Reshaping a nanobody's contacts with archaeal Spt5

The surface covered by this binder was a greasy patch of proline, phenylalanine and isoleucine, edged by charged residues of both signs. It belonged to Spt5, a transcription elongation factor, here from Archaea. The binder was a nanobody, a single antibody domain that grips mainly through three loops, CDR1 to CDR3. No laboratory measurement supports the binding calls below; structures and outcomes alike were computed.

Target sequence: MNELPGEGNIFAIRTTIGQEKAVAEIIERRVKGSKDIDIRAILVPETLNGYVFIEAGSLKDVLTAASGIPHVRGQVSGKVKLEDIEHFITVKSQVEMISAGDVVEVIRGPFKGERATILRVDTSKEEVVLELIESPNPIPIRVHADYVKLVERRGEEEEEEEEE
Starting nanobody sequence: QVQLVESGGGLAQAGGSLRLSCAASGRTSSIEYVAWFRQPPGKEREFVAAGSLRSDSTYYADSVKGRFTISRDNAKNTVYLQMNSLKPEDTAVYYCAASDSELDVGGGENDYWGQGTQVTVSS

Predicted complex (target, then binder):
């Protein structure tokens, strides 16, 4: 709870495919022009067409903000769990959070389930170079950053001890 | 540059064996890693096996562990893939790839690629 956004009230609005950003922009402008609408975040997923996700104080806030907007096709009943939409989050965030020396788990590809140490990060290509920890003479392997999940940051204890 | 030429493909029955060769020529002194990939019909190219030219390190895809073995003959600049206990799902075009620094097992952006050799496994 305290380490993640709280129990977010996340709601989904269906849109005409291809109009997701346009709908989101209109909602954003309405929220900036009103003090009575509790909209906290708007997410347009890159890998799921036809939806806009909205963090809000209540469903009423979402319905008010979306009222009368062209290309809104309805809303999905009930709250959406953050875990149900996490896989639509872009890989750019993950690449920015990974550094050389970090320990990761491979979550896609031929080495799924293996732990590895990051040797290099190429942010422009969204790729990492890693070595499998359990291999005694590991071969350096390049994979896309969305194939790995951070397990342990290197240097956190050293950084705290070295005094800035 | 470096040229890679695969050979040894062909038709095999399920349970049979084939040995593929990847012969390297040209400026081969900088190559450190060699890998085999395959492209099954109608599917994307996938990783099969990798080896270091400097050490005994090898990696295998789970689908081929225990059945395929990568080996090398450095005097001939040749890497081999011994394929035993073949299955119909091993049917694919097999490619040899080489790299001077790290292997790209997901994207196929390795420094050098061969033209491929067809392996067909009938039931």
């Amino acid at each position: 709870m305290n380490e993640l956004p709280g129990e977010g009230n996340i709601f989904a609005i269906r849109t005409t495919i291809g109009q997701e950003k346009a709908v989101a922009e209109i909602i954003e402008r309405r929220v900036k022009g009103s003090k009575d609408i509790d909209i906290r975040a708007i997410l347009v997923p890159e890998t799921l067409n036809g939806y806009v996700f909205i963090e809000a104080g209540s469903l009423k806030d979402v319905l008010t903000a979306a009222s009368g907007i062209p290309h809104v096709r309805g809303q999905v009943s009930g709250k959406v769990k953050l875990e149900d939409i996490e896989h639509f989050i872009t890989v750019k965030s993950q690449v920015e959070m990974i550094s050389a020396g970090d320990v990761v788990e491979v979550i896609r590809g031929p080495f799924k389930g293996e732990r590895a140490t990051i040797l290099r990060v190429d942010t422009s290509k969204e790729e990492v170079v890693l070595e499998l920890i359990e291999s005694p003479n590991p071969i350096p392997i390049r994979v896309h950053a969305d194939y790995v999940k951070l397990v342990e940051r290197r240097g956190e204890e050293e950084e705290e001890e070295e005094e800035e | 540059q470096v040229q890679l030429v695969e050979s040894g493909g062909g038709l095999a029955q399920a349970g049979g064996s084939l040995r593929l060769s990847c012969a390297a020529s040209g400026r081969t002194s900088s190559i450190e890693y060699v890998a085999w990939f395959r492209q099954p019909p109608g599917k994307e190219r996938e990783f099969v096996a990798a080896g270091s030219l400097r050490s005994d390190s090898t990696y295998y895809a789970d689908s081929v562990k225990g059945r395929f073995t990568i080996s090398r003959d450095n005097a001939k600049n040749t890497v081999y893939l011994q394929m035993n206990s073949l299955k119909p799902e091993d049917t694919a075009v097999y490619y040899c790839a080489a790299s001077d620094s790290e292997l790209d097992v997901g994207g196929g952006e390795n420094d050098y690629w061969g033209q491929g050799t067809q392996v067909t496994v009938s039931s």

Numbering runs sequentially along each chain. In the starting model, the binder's Y33 (CDR1) lay against the target's I139 and P140, while its Y59 (CDR2) spread over F111, L132, S135, I139 and I141. The binder's S57 (CDR2) hydrogen-bonded to the backbone of the target's N137, and its framework F47 met P110 and F111. In CDR3, the binder's E102 formed salt bridges with the target's R120 and R142, and D104 formed another with R142. L103 touched I139 and shared backbone hydrogen bonds with P140 and R142, and V105 sat among P110, F111 and I141. The binder's E109 lay near the target's E127, an uncomfortable pairing of like charges.

The first mutant carried L103I, in CDR3. The substitution was predicted to render the binder more potent than the parent at binding the target, so it was carried forward. I103 no longer packed against the target's I139 but kept the backbone hydrogen bonds to P140 and R142. Elsewhere, the binder's K65 gained a salt bridge with E114, and V105 gained a backbone hydrogen bond with R142. Leucine and isoleucine are equally greasy and differ only in shape, so the contacts do not settle why the change helped.

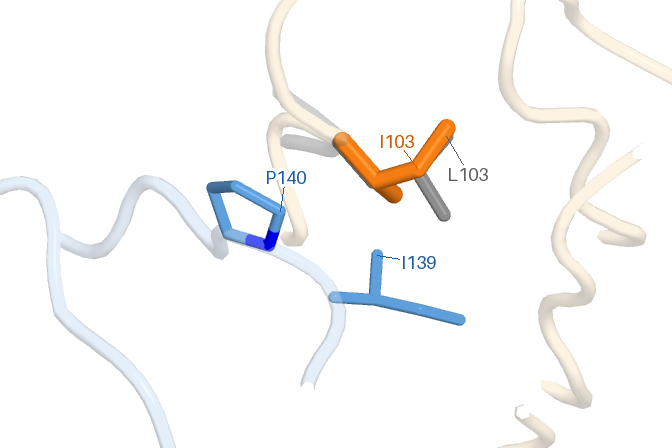
L103I in the binder, with the old side chain in gray, the new one in orange and the target's I139 and P140 in blue. In every panel, a dashed line is a polar contact in that particular model; only those that persist from model to model count as bonds in the text.

The next mutant combined S55T and Y59A in CDR2 with S99A and V105I in CDR3. The set was worth a look, because it was predicted to improve binding to the target, and it became the parent. A59 kept only F111 of the broad surface Y59 had covered. T55 and A99 had no steady target contact. I105 held the target's P110, I141 and V143 as V105 had, and the binder's T58 gained a backbone hydrogen bond with N137. The extra greasy bulk of I105 may have contributed, but nothing here separates the four substitutions.

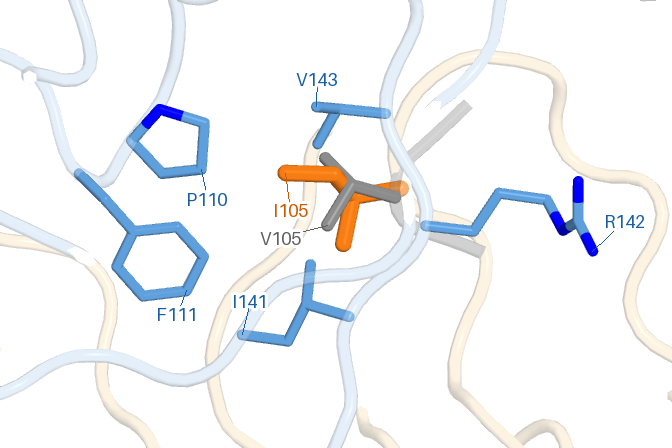
V105I in the binder, beside the target's P110, F111, I141, R142 and V143.

I103L then put leucine back at that CDR3 position, now in the newer background. My read was a probable loss in affinity, by prediction, and the parent stayed as it was. L103 kept both backbone hydrogen bonds, to the target's P140 and R142, but the one between the binder's T58 and N137 disappeared. This was the first substitution in reverse, and both comparisons favored isoleucine. Since the direct contacts at 103 did not change, the preference probably reflects side-chain shape, though the model does not show how.

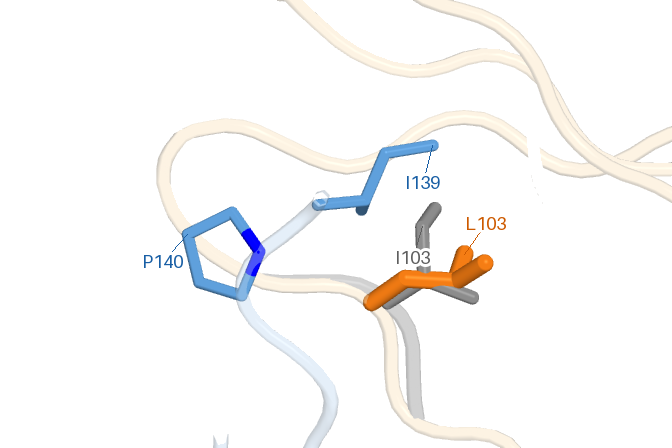
I103L in the binder, near the target's I139 and P140.

The following mutant paired S57G in CDR2 with E109R in CDR3. The verdict was stabilizing for binding, again as a prediction, and both substitutions were kept. G57 gave up the hydrogen bond to N137's backbone and only skimmed N137, P138 and I139. E109 had lost its steady contacts in the parent; R109 reached K125, E127 and R142 and formed a salt bridge with E127. Swapping a negative charge for a positive one beside E127 is the likeliest source of the gain, despite K125 and R142 being positive too. The share due to S57G is unknown.

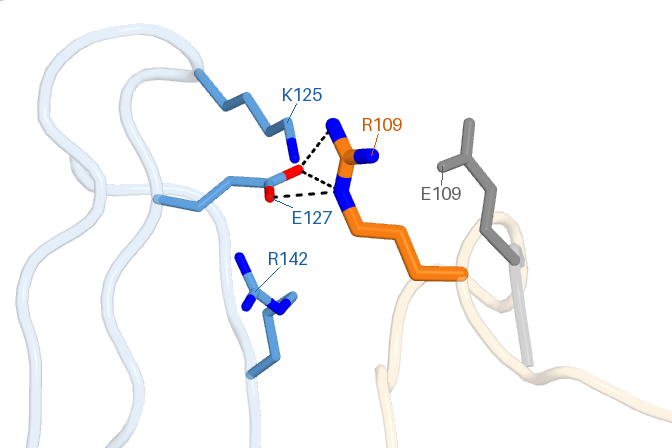
E109R in the binder, with the target's K125, E127 and R142.

Y33F, in CDR1, removed a single hydroxyl group. With it made, recognition of the target was predicted to continue essentially unaltered, and the parent was retained. F33 lay against I139 and P140 just as Y33 had. The hydroxyl had made no recorded bond to the target, so the aromatic ring probably does the work here.

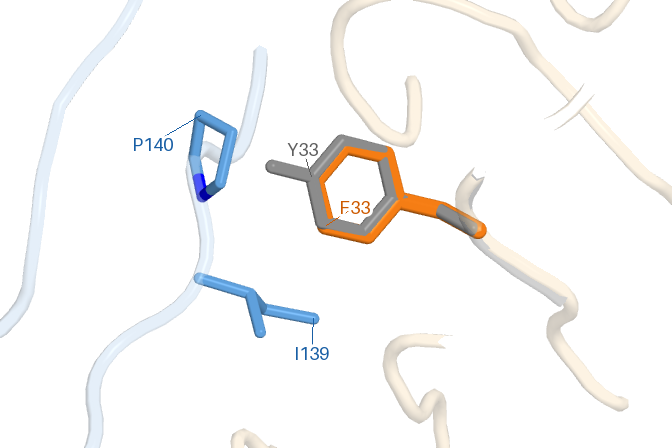
Y33F in the binder, against the target's I139 and P140.

Another mutant brought G51Y, S52Y and A59L in CDR2 together with I105V in CDR3. It was predicted to be far less potent than the parent at binding the target, and was dropped. G51 and S52 had only brushed I139, A59 had touched F111 and I139, and I105 had packed among P110, F111, V143 and Y147. The model gave no trustworthy placement for the mutant, so its new contacts cannot be read. Two bulky tyrosines where small residues had sat may have crowded the interface, but the four changes cannot be told apart.

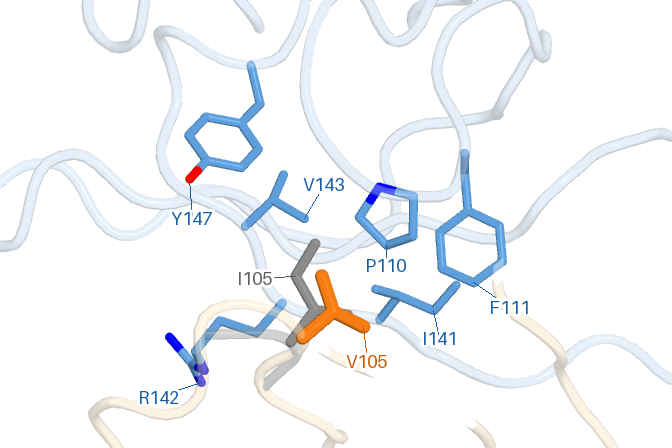
I105V in the binder, beside the target's P110, F111, I141, R142, V143 and Y147.

A59R changed one CDR2 residue. It was worth a look, because it was predicted to impair binding to the target severely; the parent stayed. R59 gained a salt bridge with the target's E114 and touched F111 and L132, but lost I139. The backbone hydrogen bond between T58 and N137 went too. The new salt bridge evidently did not pay for placing a long, charged side chain where a small, greasy one had fitted.

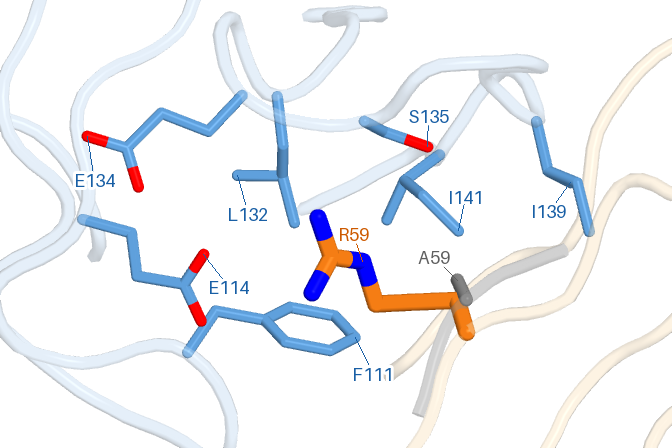
A59R in the binder, among the target's F111, E114, L132, E134, S135, I139 and I141.

A59F was next joined with R109S. My read was a probable loss in affinity, as predicted, and the parent remained. F59 touched F111, L132 and I141 but no longer I139. S109 merely grazed R142, and the binder's F47 lost its hold on F111. Serine is short and uncharged, so the missing salt bridge with E127 is a likely contributor, though the effect of F59 was not isolated.

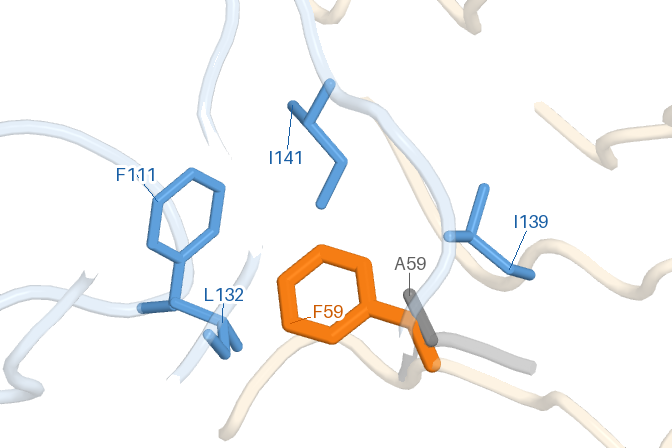
A59F in the binder, near the target's F111, L132, I139 and I141.

One mutant held G57A in CDR2 and E102W, I103F and R109D in CDR3. The verdict was strongly destabilizing for binding, by prediction, and none of the four was kept. In the parent, E102 paired with the target's R120 and R142, and R109 paired with E127. No reliable arrangement emerged for the mutant. Tryptophan cannot form E102's salt bridges, and aspartate would set a negative charge near E127, so lost charge pairing is a reasonable suspicion; A57 and F103 may also have mattered.

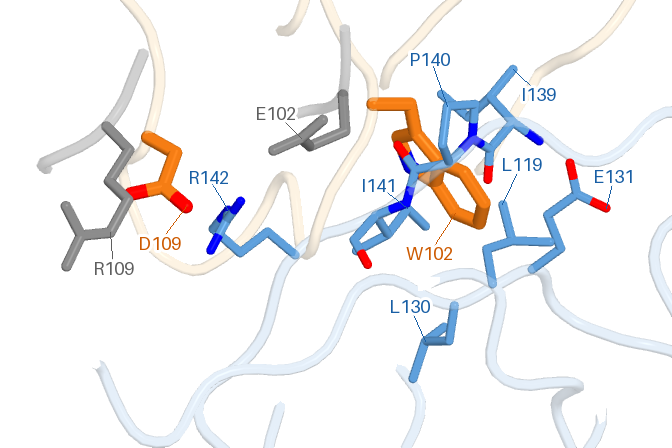
E102W and R109D laid onto the earlier design's pose, near the target's L119, L130, E131, I139, P140, I141 and R142.

Y33I, G51R, I103K and D104A were then tried together. With these made, recognition of the target was predicted to deteriorate sharply, and the parent was unchanged. It had relied on Y33 against I139 and P140, and on D104 against R142. The mutant's pose was too uncertain to interpret. Adding a positive charge at 103 while removing the negative one at 104 could have suited the target's positive R142 poorly, but the blame cannot be divided.

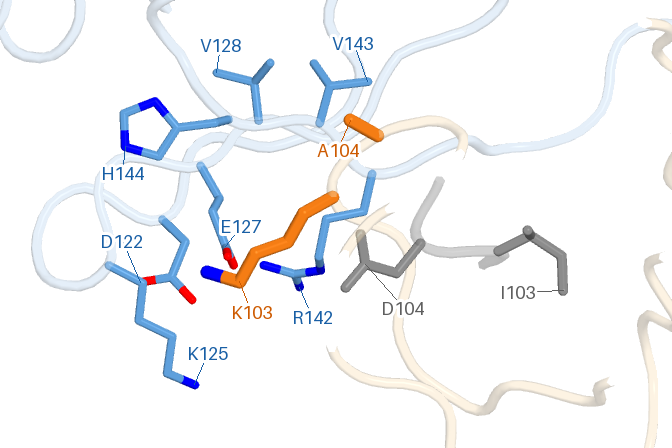
I103K and D104A laid onto the earlier design's pose, near the target's D122, K125, E127, V128, R142, V143 and H144.

G57L in CDR2 came with D104I in CDR3. The pair was predicted to make the binder far less potent than the parent, which was kept. G57 had skimmed N137, P138 and I139, while D104 had rested on R142. Again the model offered no dependable pose. Leucine is much larger than glycine, and isoleucine lacks the negative charge that suited R142; either could have hurt.

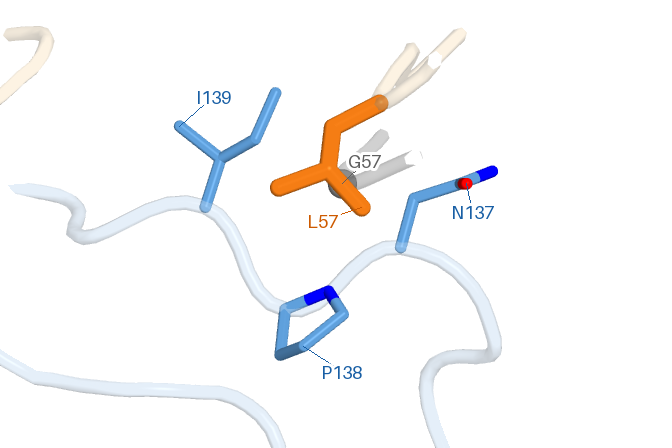
G57L in the binder, by the target's N137, P138 and I139.

A broader mutant carried Y33H, T58N, A59M and R109G. It was worth a look, because it was predicted to impair binding to the target, and the parent held its place. H33 still lay on I139 and P140, N58 kept the backbone hydrogen bond with N137, and M59 covered more, reaching F111, L132, I139 and I141. G109, however, had no steady contact. Without a side chain it could not pair with E127, which may explain part of the loss.

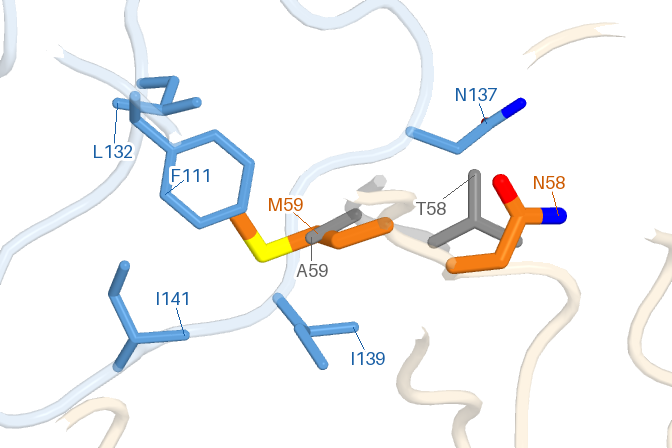
T58N and A59M in the binder, with the target's F111, L132, N137, I139 and I141.

Y33W was combined with I105L. My read was a probable and large loss in affinity, by prediction, so neither was adopted. W33 kept I139 and P140; L105 kept P110, F111 and V143 but exchanged Y147 for I141. Meanwhile T58 lost its bond with N137, and D104 its contact with R142. Tryptophan's greater bulk may have disturbed its surroundings, but leucine's part remains open.

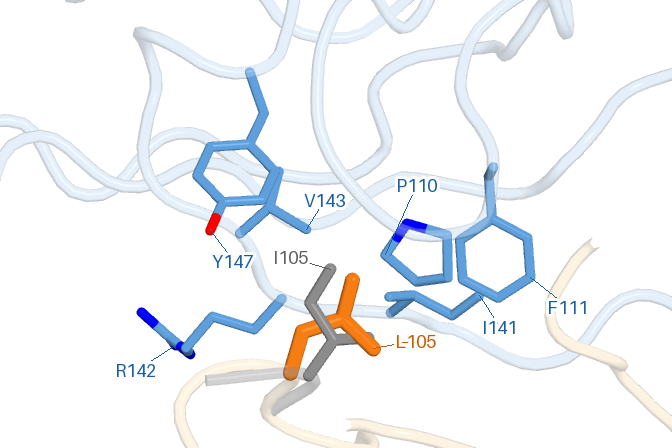
I105L in the binder, among the target's P110, F111, I141, R142, V143 and Y147.

Y33F returned, this time with D56G in CDR2. The verdict was neutral for binding, as predicted, and the parent stayed. F33 kept its packing, and G56 skimmed N137 much as D56 had. T55's backbone gained a hydrogen bond to N137 while T58 lost its own, an exchange that may have evened out.

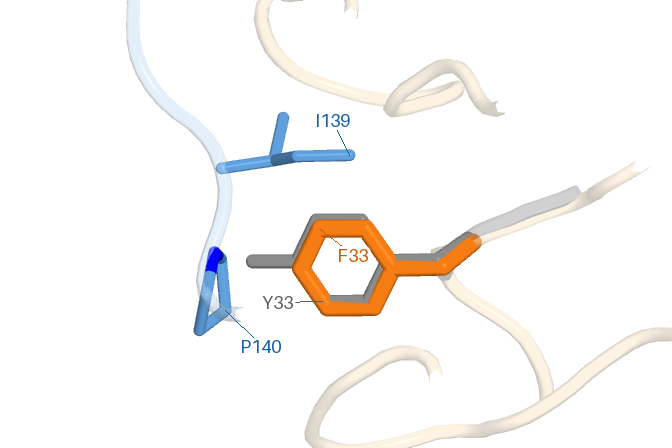
Y33F in the binder, from the mutant that also carried D56G, against the target's I139 and P140.

T58L, A59N, I105V and R109W formed another set. With them in place, recognition of the target was predicted to deteriorate greatly, and the parent was kept. L58 held its backbone bond with N137, and N59 hydrogen-bonded to I139's backbone. V105 lost F111 and Y147 but met I141, and W109 only brushed K125 and R142. Tryptophan carries no charge to answer E127, a probable part of the loss, though not a proven one.

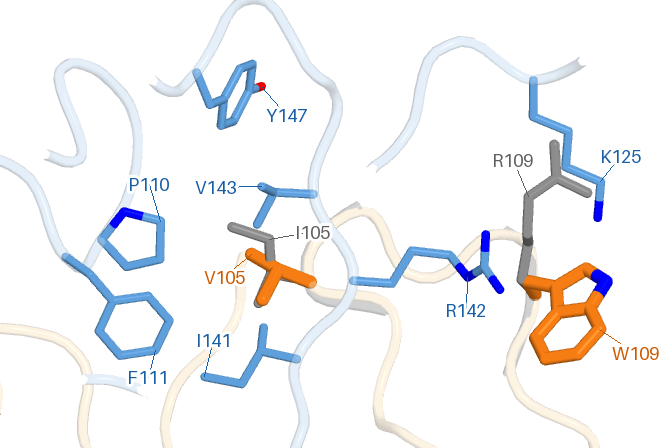
I105V and R109W in the binder, near the target's P110, F111, K125, I141, R142, V143 and Y147.

D56S was made alone in CDR2. It was predicted to leave the binder about as potent as the parent at binding the target, and was not carried forward. S56 formed a hydrogen bond to N137, which D56 had only skimmed. The added polar contact brought no visible benefit, and the contacts do not say why.

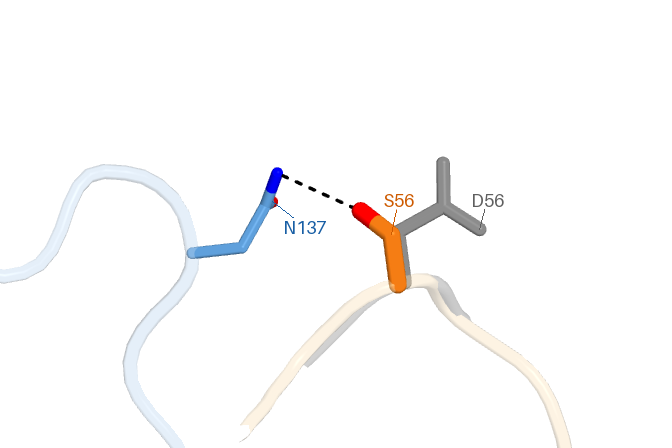
D56S in the binder, beside the target's N137.

The best design overall was therefore the mutant that introduced S57G and E109R on top of L103I, S55T, Y59A, S99A and V105I. It was predicted to bind far better than the starting nanobody.

Final nanobody sequence: QVQLVESGGGLAQAGGSLRLSCAASGRTSSIEYVAWFRQPPGKEREFVAAGSLRTDGTAYADSVKGRFTISRDNAKNTVYLQMNSLKPEDTAVYYCAAADSEIDIGGGRNDYWGQGTQVTVSS

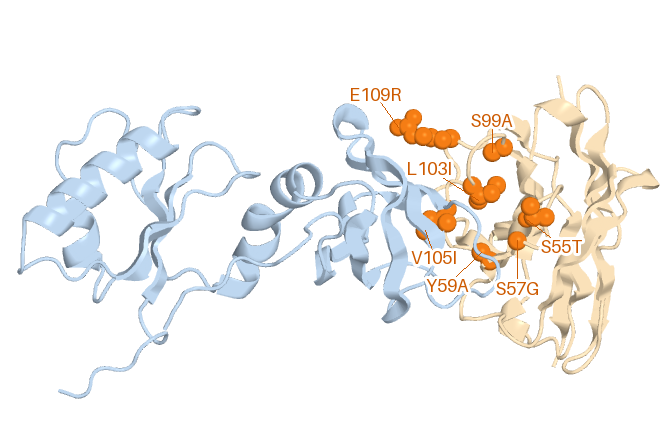
The whole final complex, with the target in pale blue, the binder in pale orange and the side chains that differ from the start as orange spheres.

What this target wants, as far as the predictions go, is a greasy center with well-matched charges around it. At binder position 33 they favor an aromatic ring against the target's I139 and P140: tyrosine and phenylalanine scored alike, while histidine, isoleucine and tryptophan appeared only in losing combinations. At 103 they favor isoleucine over leucine, the clearest preference because it was tested in both directions. At 105, isoleucine belonged to a winning set, and valine and leucine to losing ones, always with other changes.

Charge mattered at the edges. The predictions favor arginine at 109, opposite the target's E127; serine, glycine, aspartate and tryptophan there all came in weaker combinations. They also favor keeping the acidic E102 and D104 near the target's R142, although neither was tested alone.

In CDR2, small residues look safest. Arginine at 59 was clearly unfavorable by itself, and the leucine, phenylalanine, methionine and asparagine variants there fell short in company. Glycine at 57 was part of the best design, whereas alanine and leucine there belonged to failed sets. Position 56 seems tolerant, with serine making no real difference alone. The predictions thus advise against adding bulk to CDR2 or giving up a charge pair, and against counting contacts as proof: several mutants gained new ones and were still predicted to bind less well.